# Fitting an antibody to a DUF3499 protein surface

A surface that mixes charged side chains with exposed hydrophobic ones poses a double problem: a binder must cover the greasy parts without leaving buried charges unpaired. Here that surface belonged to a DUF3499 family protein from Cryobacterium, and the binder was an antibody Fv. All structures and binding effects below were computed, and none was measured experimentally.

Target sequence: MTFRPCSRVACLEPSVATLTFDYGESLAVLGPLSGRKEPHSFDLCSRHAERTRAPQGWQLMRHRLLADDPDSVR

Starting Fv: VH: QVQLLQGGAGLLKPSETLSLTCAVYGGSYTLLSMSWIRQPPGKGLEWIGEIENGVPPNYNPSLESRISISVDTSKNQVFLRVRFVTAADTAVYFCSGEFLSFSPSENLVIWGQGTMVTVSS VL: DIVMTQSPLSLPVTPGEPASISCRSSQSLLRYGGLVGLVWYLQKPGQAPHLLIYLASRRASGVPGRFSGSGSGTDFTLKISRVEVEDVGVYYCMQVFQYPYTFGQGTKLEIK

Backbone model:
Amino acid sequence: MTFRPCSRVACLEPSVATLTFDYGESLAVLGPLSGRKEPHSFDLCSRHAERTRAPQGWQLMRHRLLADDPDSVR
Amino acid sequence: QVQLLQGGAGLLKPSETLSLTCAVYGGSYTLLSMSWIRQPPGKGLEWIGEIENGVPPNYNPSLESRISISVDTSKNQVFLRVRFVTAADTAVYFCSGEFLSFSPSENLVIWGQGTMVTVSS
Amino acid sequence: DIVMTQSPLSLPVTPGEPASISCRSSQSLLRYGGLVGLVWYLQKPGQAPHLLIYLASRRASGVPGRFSGSGSGTDFTLKISRVEVEDVGVYYCMQVFQYPYTFGQGTKLEIK
């Protein structure tokens, strides 16, 4: 049972990460799936989280190491 | 705002190769996938294939031997080639992209306006 | 390939009345974990299709609340609670459960 699906419309996988934005710093942060749905955020499955890249003018900070405990939280 | 601009030749003779482009411009985004869909005049939609960044394309098996989809990330362009065209390939060809928009309140799915491709006899 | 079958293929309606469009898949679109690989598009006359519903029941951004989708196995329904003139066009269901992705034949909604 999955509460929050991946934000890609055609993706049928559960989310494991949340992408959020600091517009003042042009910083995107990819961290563990947030405890609840955040406004102006994307929830991503493992595959799409790994393949997210920042566009020109933005930085992407990856907060969580998947190797630490990828299976314990969803 | 993210937009898709389609290009490429729209009139072909049988046996020629169809080459279409789909350029992504505007906005701040990550492209998650690009798909090609076609629609023969007066008929329904047919999925041709899709490409995700870093993954080999997936093609409709009915066309797989004749098509290729590729991406040039340096130019933000996605390409469709269809070899050995016949009259059955006459259709409007659409590109459709799924995006993570870095701008607030934007649609995640954007379609191009379509390119009419006619294969004459 | 998963065959998607829509009914009716033509749907004349009077504005203000409800409309219902059926889509049936040749196999279940339910993924382990409860997600459903069914999408609805509307193609208005002269336009590219645009997304209405994904995961069978979730409205895309900007889609009016009068549109709703349901279904979880092989039988899916798109409902419009009160049809507006702007709703005319061809409605397509599409499965995104497995490659190749496939569309239904389309349902042409028109004002009678």
């Amino acid at each position: 049972m999955t509460f929050r699906p991946c934000s890609r419309v055609a993706c049928l996988e559960p989310s494991v990460a949340t992408l959020t934005f600091d517009y003042g710093e042009s910083l995107a942060v990819l961290g563990p799936l947030s405890g609840r749905k955040e406004p102006h955020s994307f929830d991503l499955c493992s595959r799409h989280a790994e393949r997210t890249r920042a566009p020109q003018g933005w930085q992407l900070m990856r907060h969580r190491l998947l190797a630490d405990d990828p299976d314990s939280v969803r | 705002q993210v937009q898709l601009l389609q290009g490429g030749a729209g009139l072909l003779k049988p046996s020629e190769t169809l080459s279409l482009t789909c350029a992504v411009y505007g906005g701040s985004y990550t492209l998650l996938s690009m798909s090609w869909i076609r629609q023969p005049p007066g008929k329904g939609l047919e999925w041709i294939g899709e490409i995700e960044n870093g993954v080999p394309p997936n093609y409709n098996p009915s066309l797989e031997s004749r098509i290729s989809i590729s991406v040039d990330t340096s130019k933000n362009q996605v390409f469709l080639r269809v070899r050995f065209v016949t009259a059955a390939d006459t259709a409007v060809y659409f590109c459709s992209g799924e995006f993570l928009s870095f701008s607030p309140s934007e649609n995640l799915v954007i379609w191009g306006q379509g390119t009419m491709v006619t294969v004459s006899s | 390939d998963i065959v998607m079958t829509q009914s009716p293929l033509s749907l004349p309606v009077t504005p203000g009345e409800p409309a219902s469009i059926s889509c049936r898949s040749s196999q279940s679109l339910l993924r382990y974990g409860g997600l459903v690989g069914l999408v609805w598009y509307l193609q208005k006359p002269g336009q590219a299709p645009h997304l209405l519903i994904y995961l069978a029941s979730r409205r895309a951004s900007g889609v009016p609340g009068r549109f709703s989708g349901s279904g979880s196995g092989t039988d899916f329904t798109l409902k419009i609670s009160r049809v507006e003139v702007e709703d005319v066009g061809v409605y397509y269901c599409m499965q995104v459960f497995q490659y190749p992705y496939t569309f239904g034949q389309g349902t042409k909604l028109e004002i009678k």

Antibody residues carry H: (heavy chain) or L: (light chain), target residues have no prefix, and numbering is sequential along each chain. Each mutant was built on and compared with the template, the best design up to that point.

## 1. L:Val39Phe

L:Val39, in CDR-L1, only grazed Val9. With phenylalanine there, the design ranked worse and was set aside. The ring packed on Val9 and Ala10, but H:Val109, L:Leu51 and L:Val96 lost their contacts with this patch, suggesting that it crowded them out.

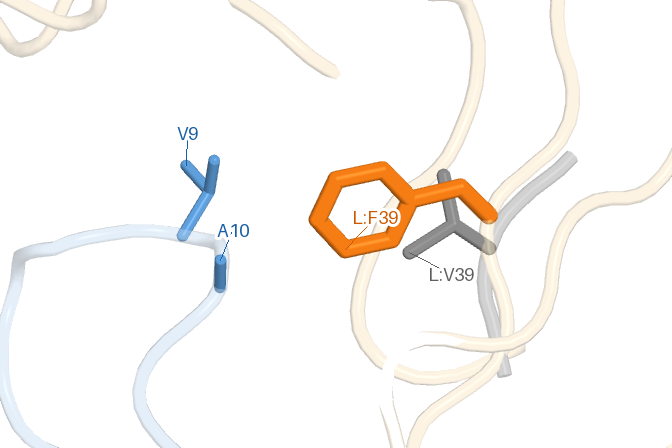
L:Val39Phe beside Val9 and Ala10, with the old side chain gray, the new one orange and target residues blue. Here and below, any dashes link polar atoms that lie close in one sampled model; only those that persist from model to model count as bonds in the text.

## 2. H:Glu98Asp

In CDR-H3, H:Glu98 formed a salt bridge with Arg8, packed on Arg8 and Val9, and hydrogen-bonded to the Val9 backbone. Shortening it was predicted to be helpful, and this mutant became the template. Aspartate held Arg8 but released Val9, while H:Glu52 gained a hydrogen bond to His48 and H:Leu100 and H:Phe102 repacked. The shorter acid may have let its neighbours settle better.

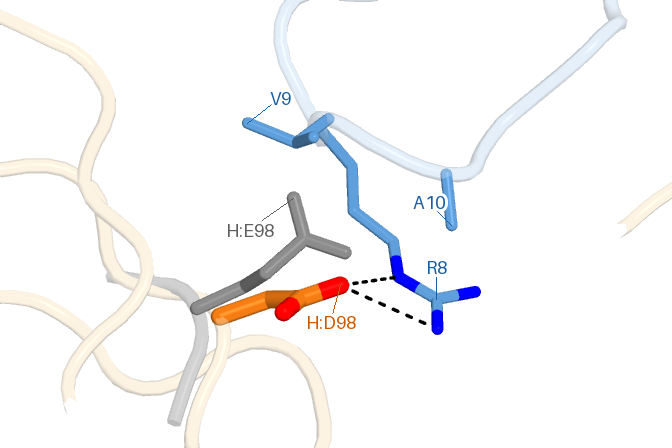
H:Glu98Asp with Arg8, Val9 and Ala10.

## 3. H:Asp98Tyr/L:Gly33Asp/L:Tyr54Asn

H:Asp98 paired with Arg8, L:Gly33 in CDR-L1 brushed Met1 and Phe3, and framework residue L:Tyr54 rested on Val9. Predicted affinity was lower, so the template stood. H:Tyr98 packed on Arg8 and Val9 without a salt bridge, L:Asp33 made little contact, and L:Asn54 added a hydrogen bond to the Ala10 backbone. Losing the charge pair is a plausible cause, though it was not isolated.

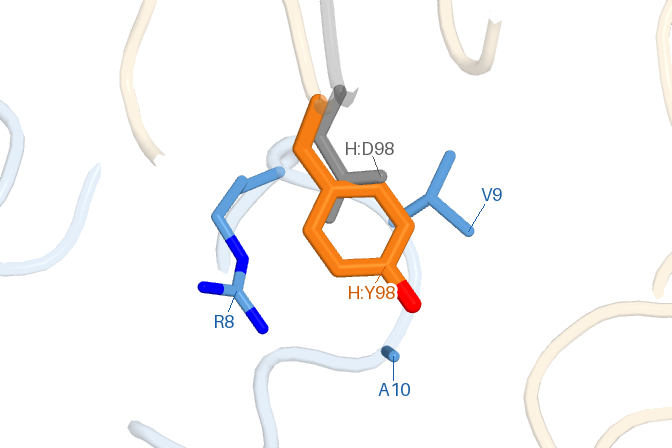
H:Asp98Tyr with Arg8, Val9 and Ala10.

## 4. H:Ser105Thr

H:Ser105, in CDR-H3, touched Phe21 and His40 and hydrogen-bonded to the latter. The extra methyl group was predicted to be harmless but brought no gain, and was not kept. Threonine extended the packing to Ser41 and Phe42 and hydrogen-bonded to Tyr23 instead, perhaps an even trade.

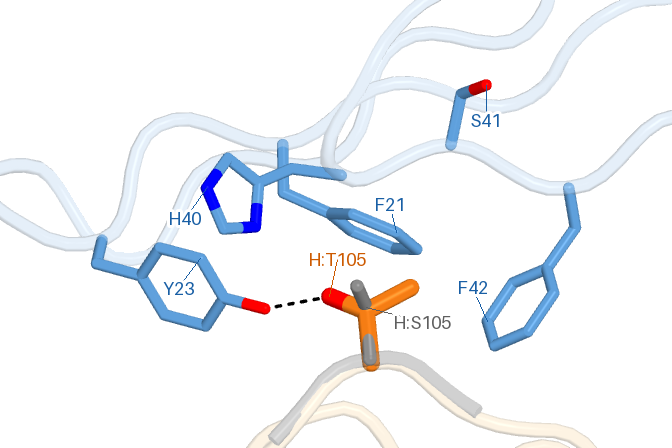
H:Ser105Thr among Phe21, Tyr23, His40, Ser41 and Phe42.

## 5. H:Thr30Gln/H:Asn53Trp/H:Gly54Ala

H:Thr30 in CDR-H1 hydrogen-bonded to the Arg53 backbone. In CDR-H2, H:Asn53 did likewise with Arg51, which H:Gly54 skimmed. The mutant ranked level with the template, which remained. Glutamine kept its bond and packed on Thr52 and Arg53, tryptophan scarcely reached Arg51, and alanine had no lasting contact. Gains and losses may have cancelled.

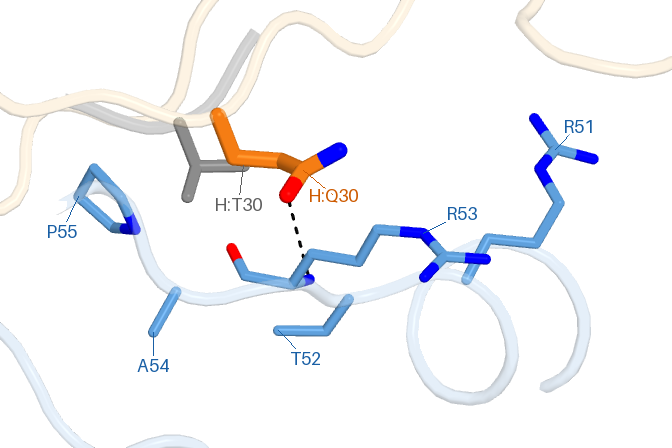
H:Thr30Gln beside the stretch from Arg51 to Pro55.

## 6. H:Thr30Ile/L:Phe97Leu

H:Thr30 again began bonded to the Arg53 backbone, and L:Phe97 in CDR-L3 lightly touched Leu12. Predicted affinity hardly moved, and neither mutation was retained. Isoleucine packed on Thr52 and Pro55, possibly making up for the lost hydrogen bond, while leucine stayed marginal.

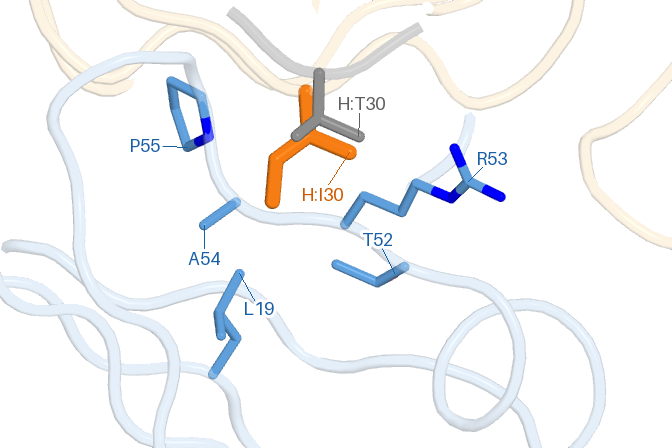
H:Thr30Ile with Leu19 and the stretch from Thr52 to Pro55.

## 7. L:Arg31Ala/L:Leu35Tyr

In CDR-L1, L:Arg31 lay against Leu12 and formed a salt bridge with Glu13, while L:Leu35 covered Pro5 and Leu12. The pair was predicted to be neutral, leaving the template unchanged. Alanine gave up the salt bridge, while tyrosine added packing on Glu13 and Pro14 and a hydrogen bond to the Arg4 backbone. Either these compensated or the bridge was worth little, as is common near solvent.

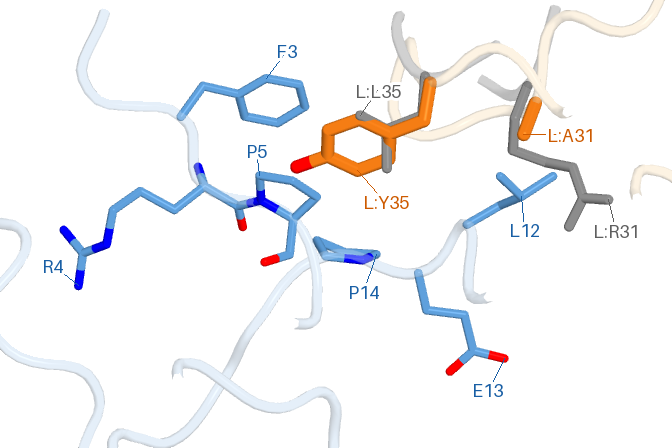
L:Arg31Ala/L:Leu35Tyr near Arg4, Pro5, Leu12, Glu13 and Pro14.

## 8. H:Thr30Ile/L:Leu35Arg

This mutant replaced the threonine bonded to the Arg53 backbone and the leucine on Pro5 and Leu12. It ranked about the same and was not adopted. Isoleucine again met Thr52 and Pro55, and arginine lay along Leu12, Glu13 and Pro14. Its long aliphatic stem probably stood in for leucine.

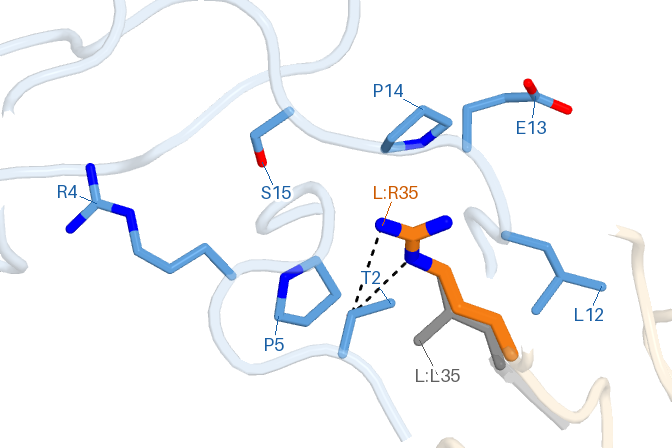
L:Leu35Arg near Pro5, Leu12, Glu13 and Pro14.

## 9. H:Thr30Ser/H:Leu100Pro

H:Thr30 held the Arg53 backbone, and H:Leu100 in CDR-H3 packed against Ser7 and Phe42. Predicted affinity was far lower, and the mutant was dropped. Serine preserved the hydrogen bond, but proline only brushed Leu19 and Phe42, and H:Phe102, H:Ser105 and H:Asn107 lost contacts. Since H:30 had tolerated other changes, proline is the likelier cause: it restricts the backbone and may have reshaped the loop.

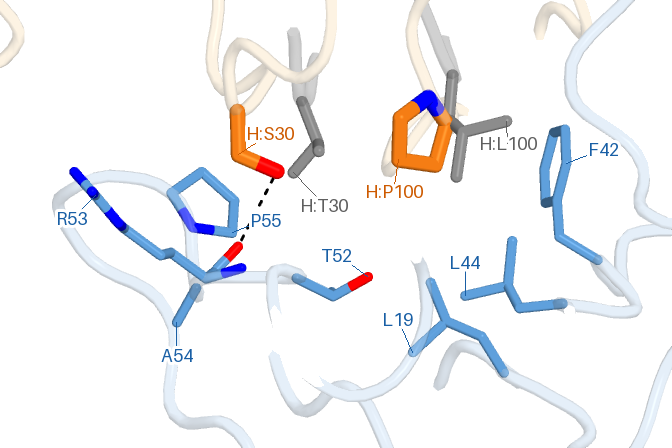
H:Thr30Ser/H:Leu100Pro with Leu19, Phe42, Leu44 and Thr52 to Pro55.

## 10. H:Ser33Ala/H:Pro56Asp/H:Ser103Glu

H:Ser33 in CDR-H1 hydrogen-bonded to Arg8, H:Pro56 in CDR-H2 had no stable contact, and H:Ser103 in CDR-H3 just reached Tyr23. The combination ranked better and became the template. Alanine packed on Arg8, aspartate found no steady partner, and glutamate lay against Tyr23 and Trp58, hydrogen-bonding to the tryptophan. That longer reach may have helped, as may added negative charge facing an arginine-rich site, but the contributions cannot be separated.

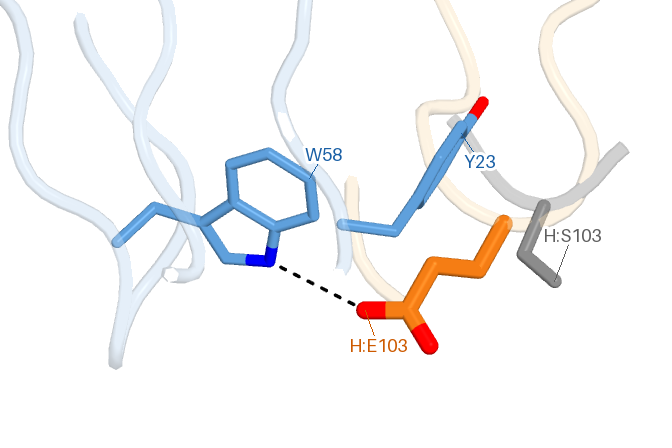
H:Ser103Glu with Tyr23 and Trp58.

## 11. H:Leu32Ile/H:Glu52Met/H:Leu100Ile

H:Leu32 in CDR-H1 touched Arg8 and His48, and H:Leu100 touched Ser7 and Phe42. H:Glu52 in CDR-H2 formed salt bridges with Arg8 and Arg47 and a hydrogen bond with His48. The set was predicted to be very harmful and was discarded. Methionine still packed on Arg47 and His48 but lost the polar bonds, a likely source of the penalty. H:Ile32 kept its partners, whereas H:Ile100 left Ser7 for Leu19 and Leu44, which may also have mattered.

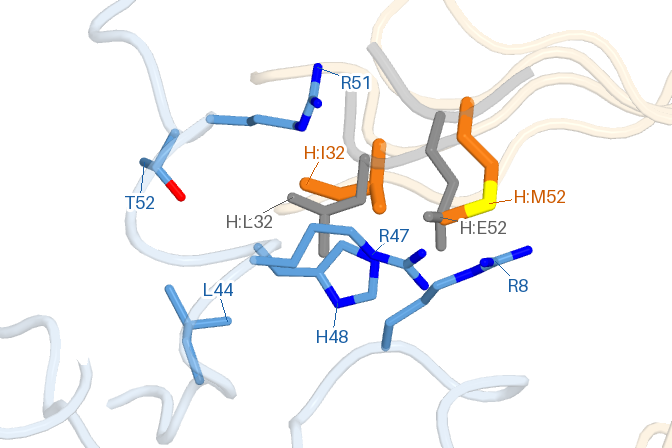
H:Leu32Ile/H:Glu52Met near Arg8, Arg47, His48 and Arg51.

## 12. H:Val55Ser/L:Leu55Ile

H:Val55 in CDR-H2 leaned on Arg51, and L:Leu55 in CDR-L2 on Pro5. The ranking was essentially unchanged, so the template stayed. Serine only grazed Arg51, and isoleucine left Pro5 for a faint contact with Leu12, suggesting that neither original contact contributed much.

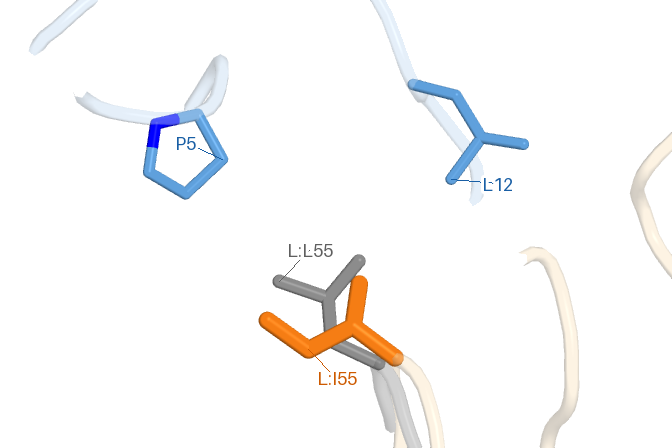
L:Leu55Ile with Pro5 and Leu12.

## 13. L:Gly33His

L:Gly33 made glancing contact with Met1 and Phe3. Histidine left predicted affinity about where it was and was not carried forward. Its ring packed on Phe3 and Pro14, while H:Asn53 lost its bond to the Arg51 backbone. The new packing may have been too peripheral to count.

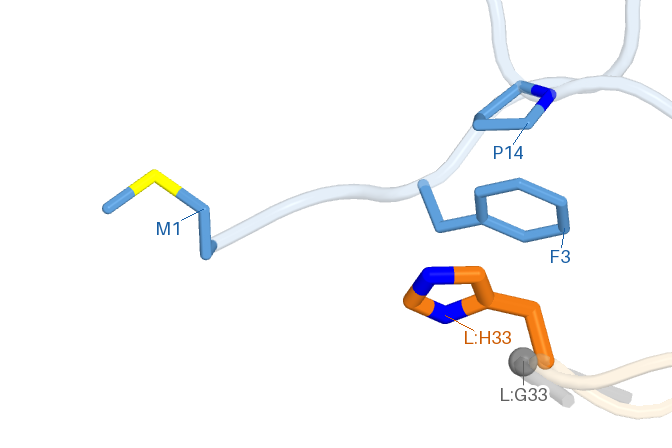
L:Gly33His with Met1, Phe3 and Pro14.

## 14. L:Arg31Ser/L:Gly33Tyr

L:Arg31 engaged Leu12 and Glu13, while L:Gly33 sat loosely by Met1 and Phe3. The mutations were predicted to be harmless but did not displace the template. Tyrosine covered Phe3 and Pro14, and serine retained only Leu12. Once more, the Glu13 salt bridge appeared dispensable.

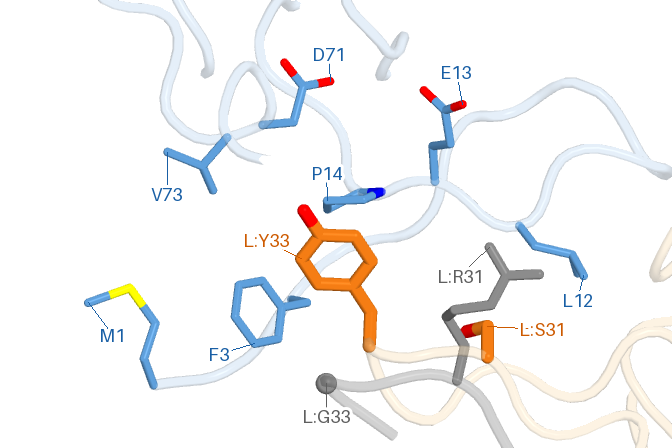
L:Arg31Ser/L:Gly33Tyr near Met1, Phe3, Leu12, Glu13 and Pro14.

## 15. H:Glu50Thr/L:Gly33Trp/L:Gly37Trp

H:Glu50 in CDR-H2 formed a salt bridge with Arg8. In CDR-L1, L:Gly33 skimmed Met1 and Phe3, and L:Gly37 skimmed Leu12. This mutant ranked far worse and was rejected. It could not be placed reliably on the target, so no new contacts explain the result. Because L:33 had accepted rings, the lost acid or the bulk at L:37 is more suspect.

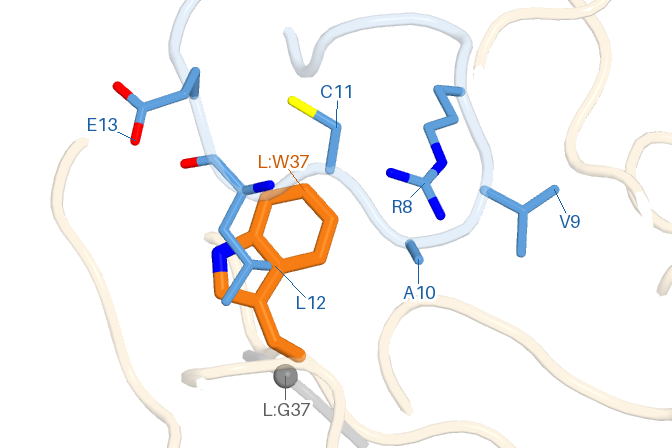
L:Gly37Trp laid onto the template's pose, beside the stretch from Arg8 to Glu13.

## 16. H:Ser28Val/L:Gly34His

H:Ser28 in CDR-H1 touched Pro55, and L:Gly34 in CDR-L1 had no consistent partner. Predicted affinity was higher, and both mutations were kept. Valine packed on Pro55 and Trp58, histidine reached Phe3, and nearby L:Tyr32 gained packing and a hydrogen bond with Glu13. Better coverage of either hydrophobic patch could explain the gain.

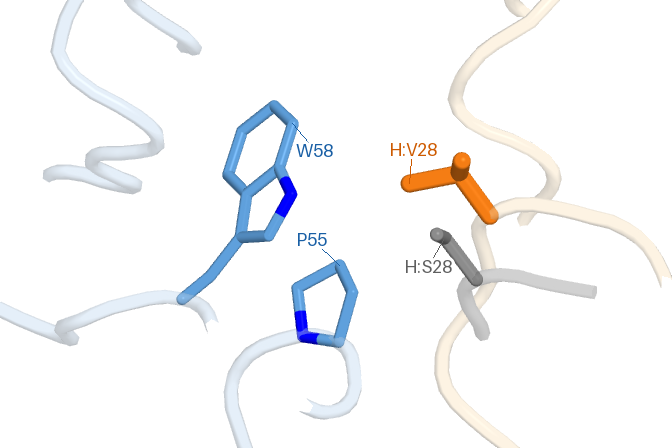
H:Ser28Val with Pro55 and Trp58.

## What this target wants from a binder

The best design was mutant 16, which carried H:Ser28Val/H:Ser33Ala/H:Pro56Asp/H:Glu98Asp/H:Ser103Glu/L:Gly34His. It ranked far better than the starting Fv, and its interface was predicted with confidence.

Its sequence: VH: QVQLLQGGAGLLKPSETLSLTCAVYGGVYTLLAMSWIRQPPGKGLEWIGEIENGVDPNYNPSLESRISISVDTSKNQVFLRVRFVTAADTAVYFCSGDFLSFEPSENLVIWGQGTMVTVSS VL: DIVMTQSPLSLPVTPGEPASISCRSSQSLLRYGHLVGLVWYLQKPGQAPHLLIYLASRRASGVPGRFSGSGSGTDFTLKISRVEVEDVGVYYCMQVFQYPYTFGQGTKLEIK

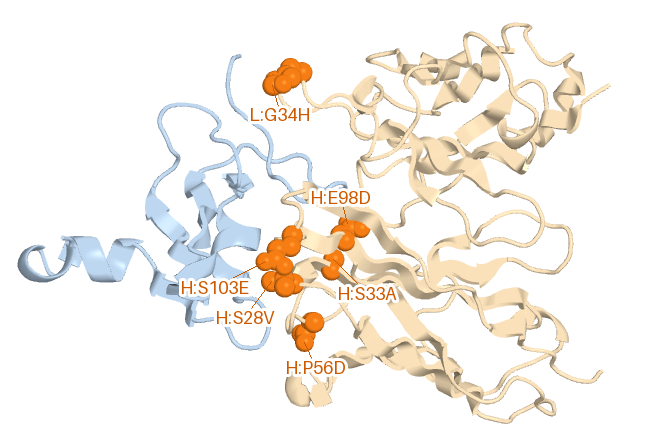
The whole final complex, with the target pale blue, the binder pale orange and side chains that differ from the start as orange spheres.

The predictions favor acids at H:50, H:52 and H:98 around Arg8, with aspartate preferred at H:98 and H:Glu52 also serving Arg47, His48 and Arg51. Beside this charged centre they favor hydrophobic CDR-H3 side chains: H:Leu100 on Phe42, and H:Phe102 against Phe21, Phe42, Pro55 and Trp58. Valine at H:28, alanine at H:33, acids at H:56 and H:103, and histidine at L:34 were favored too, though only in combinations. H:30, L:31, L:33 and L:35 tolerated varied chemistry without gain.

The predictions argue against phenylalanine at L:39, where valine leaves its neighbours room around Val9 and Ala10. Less certainly, since these changes never came alone, they argue against removing the acids around Arg8, or placing proline at H:100 or tryptophan at L:37.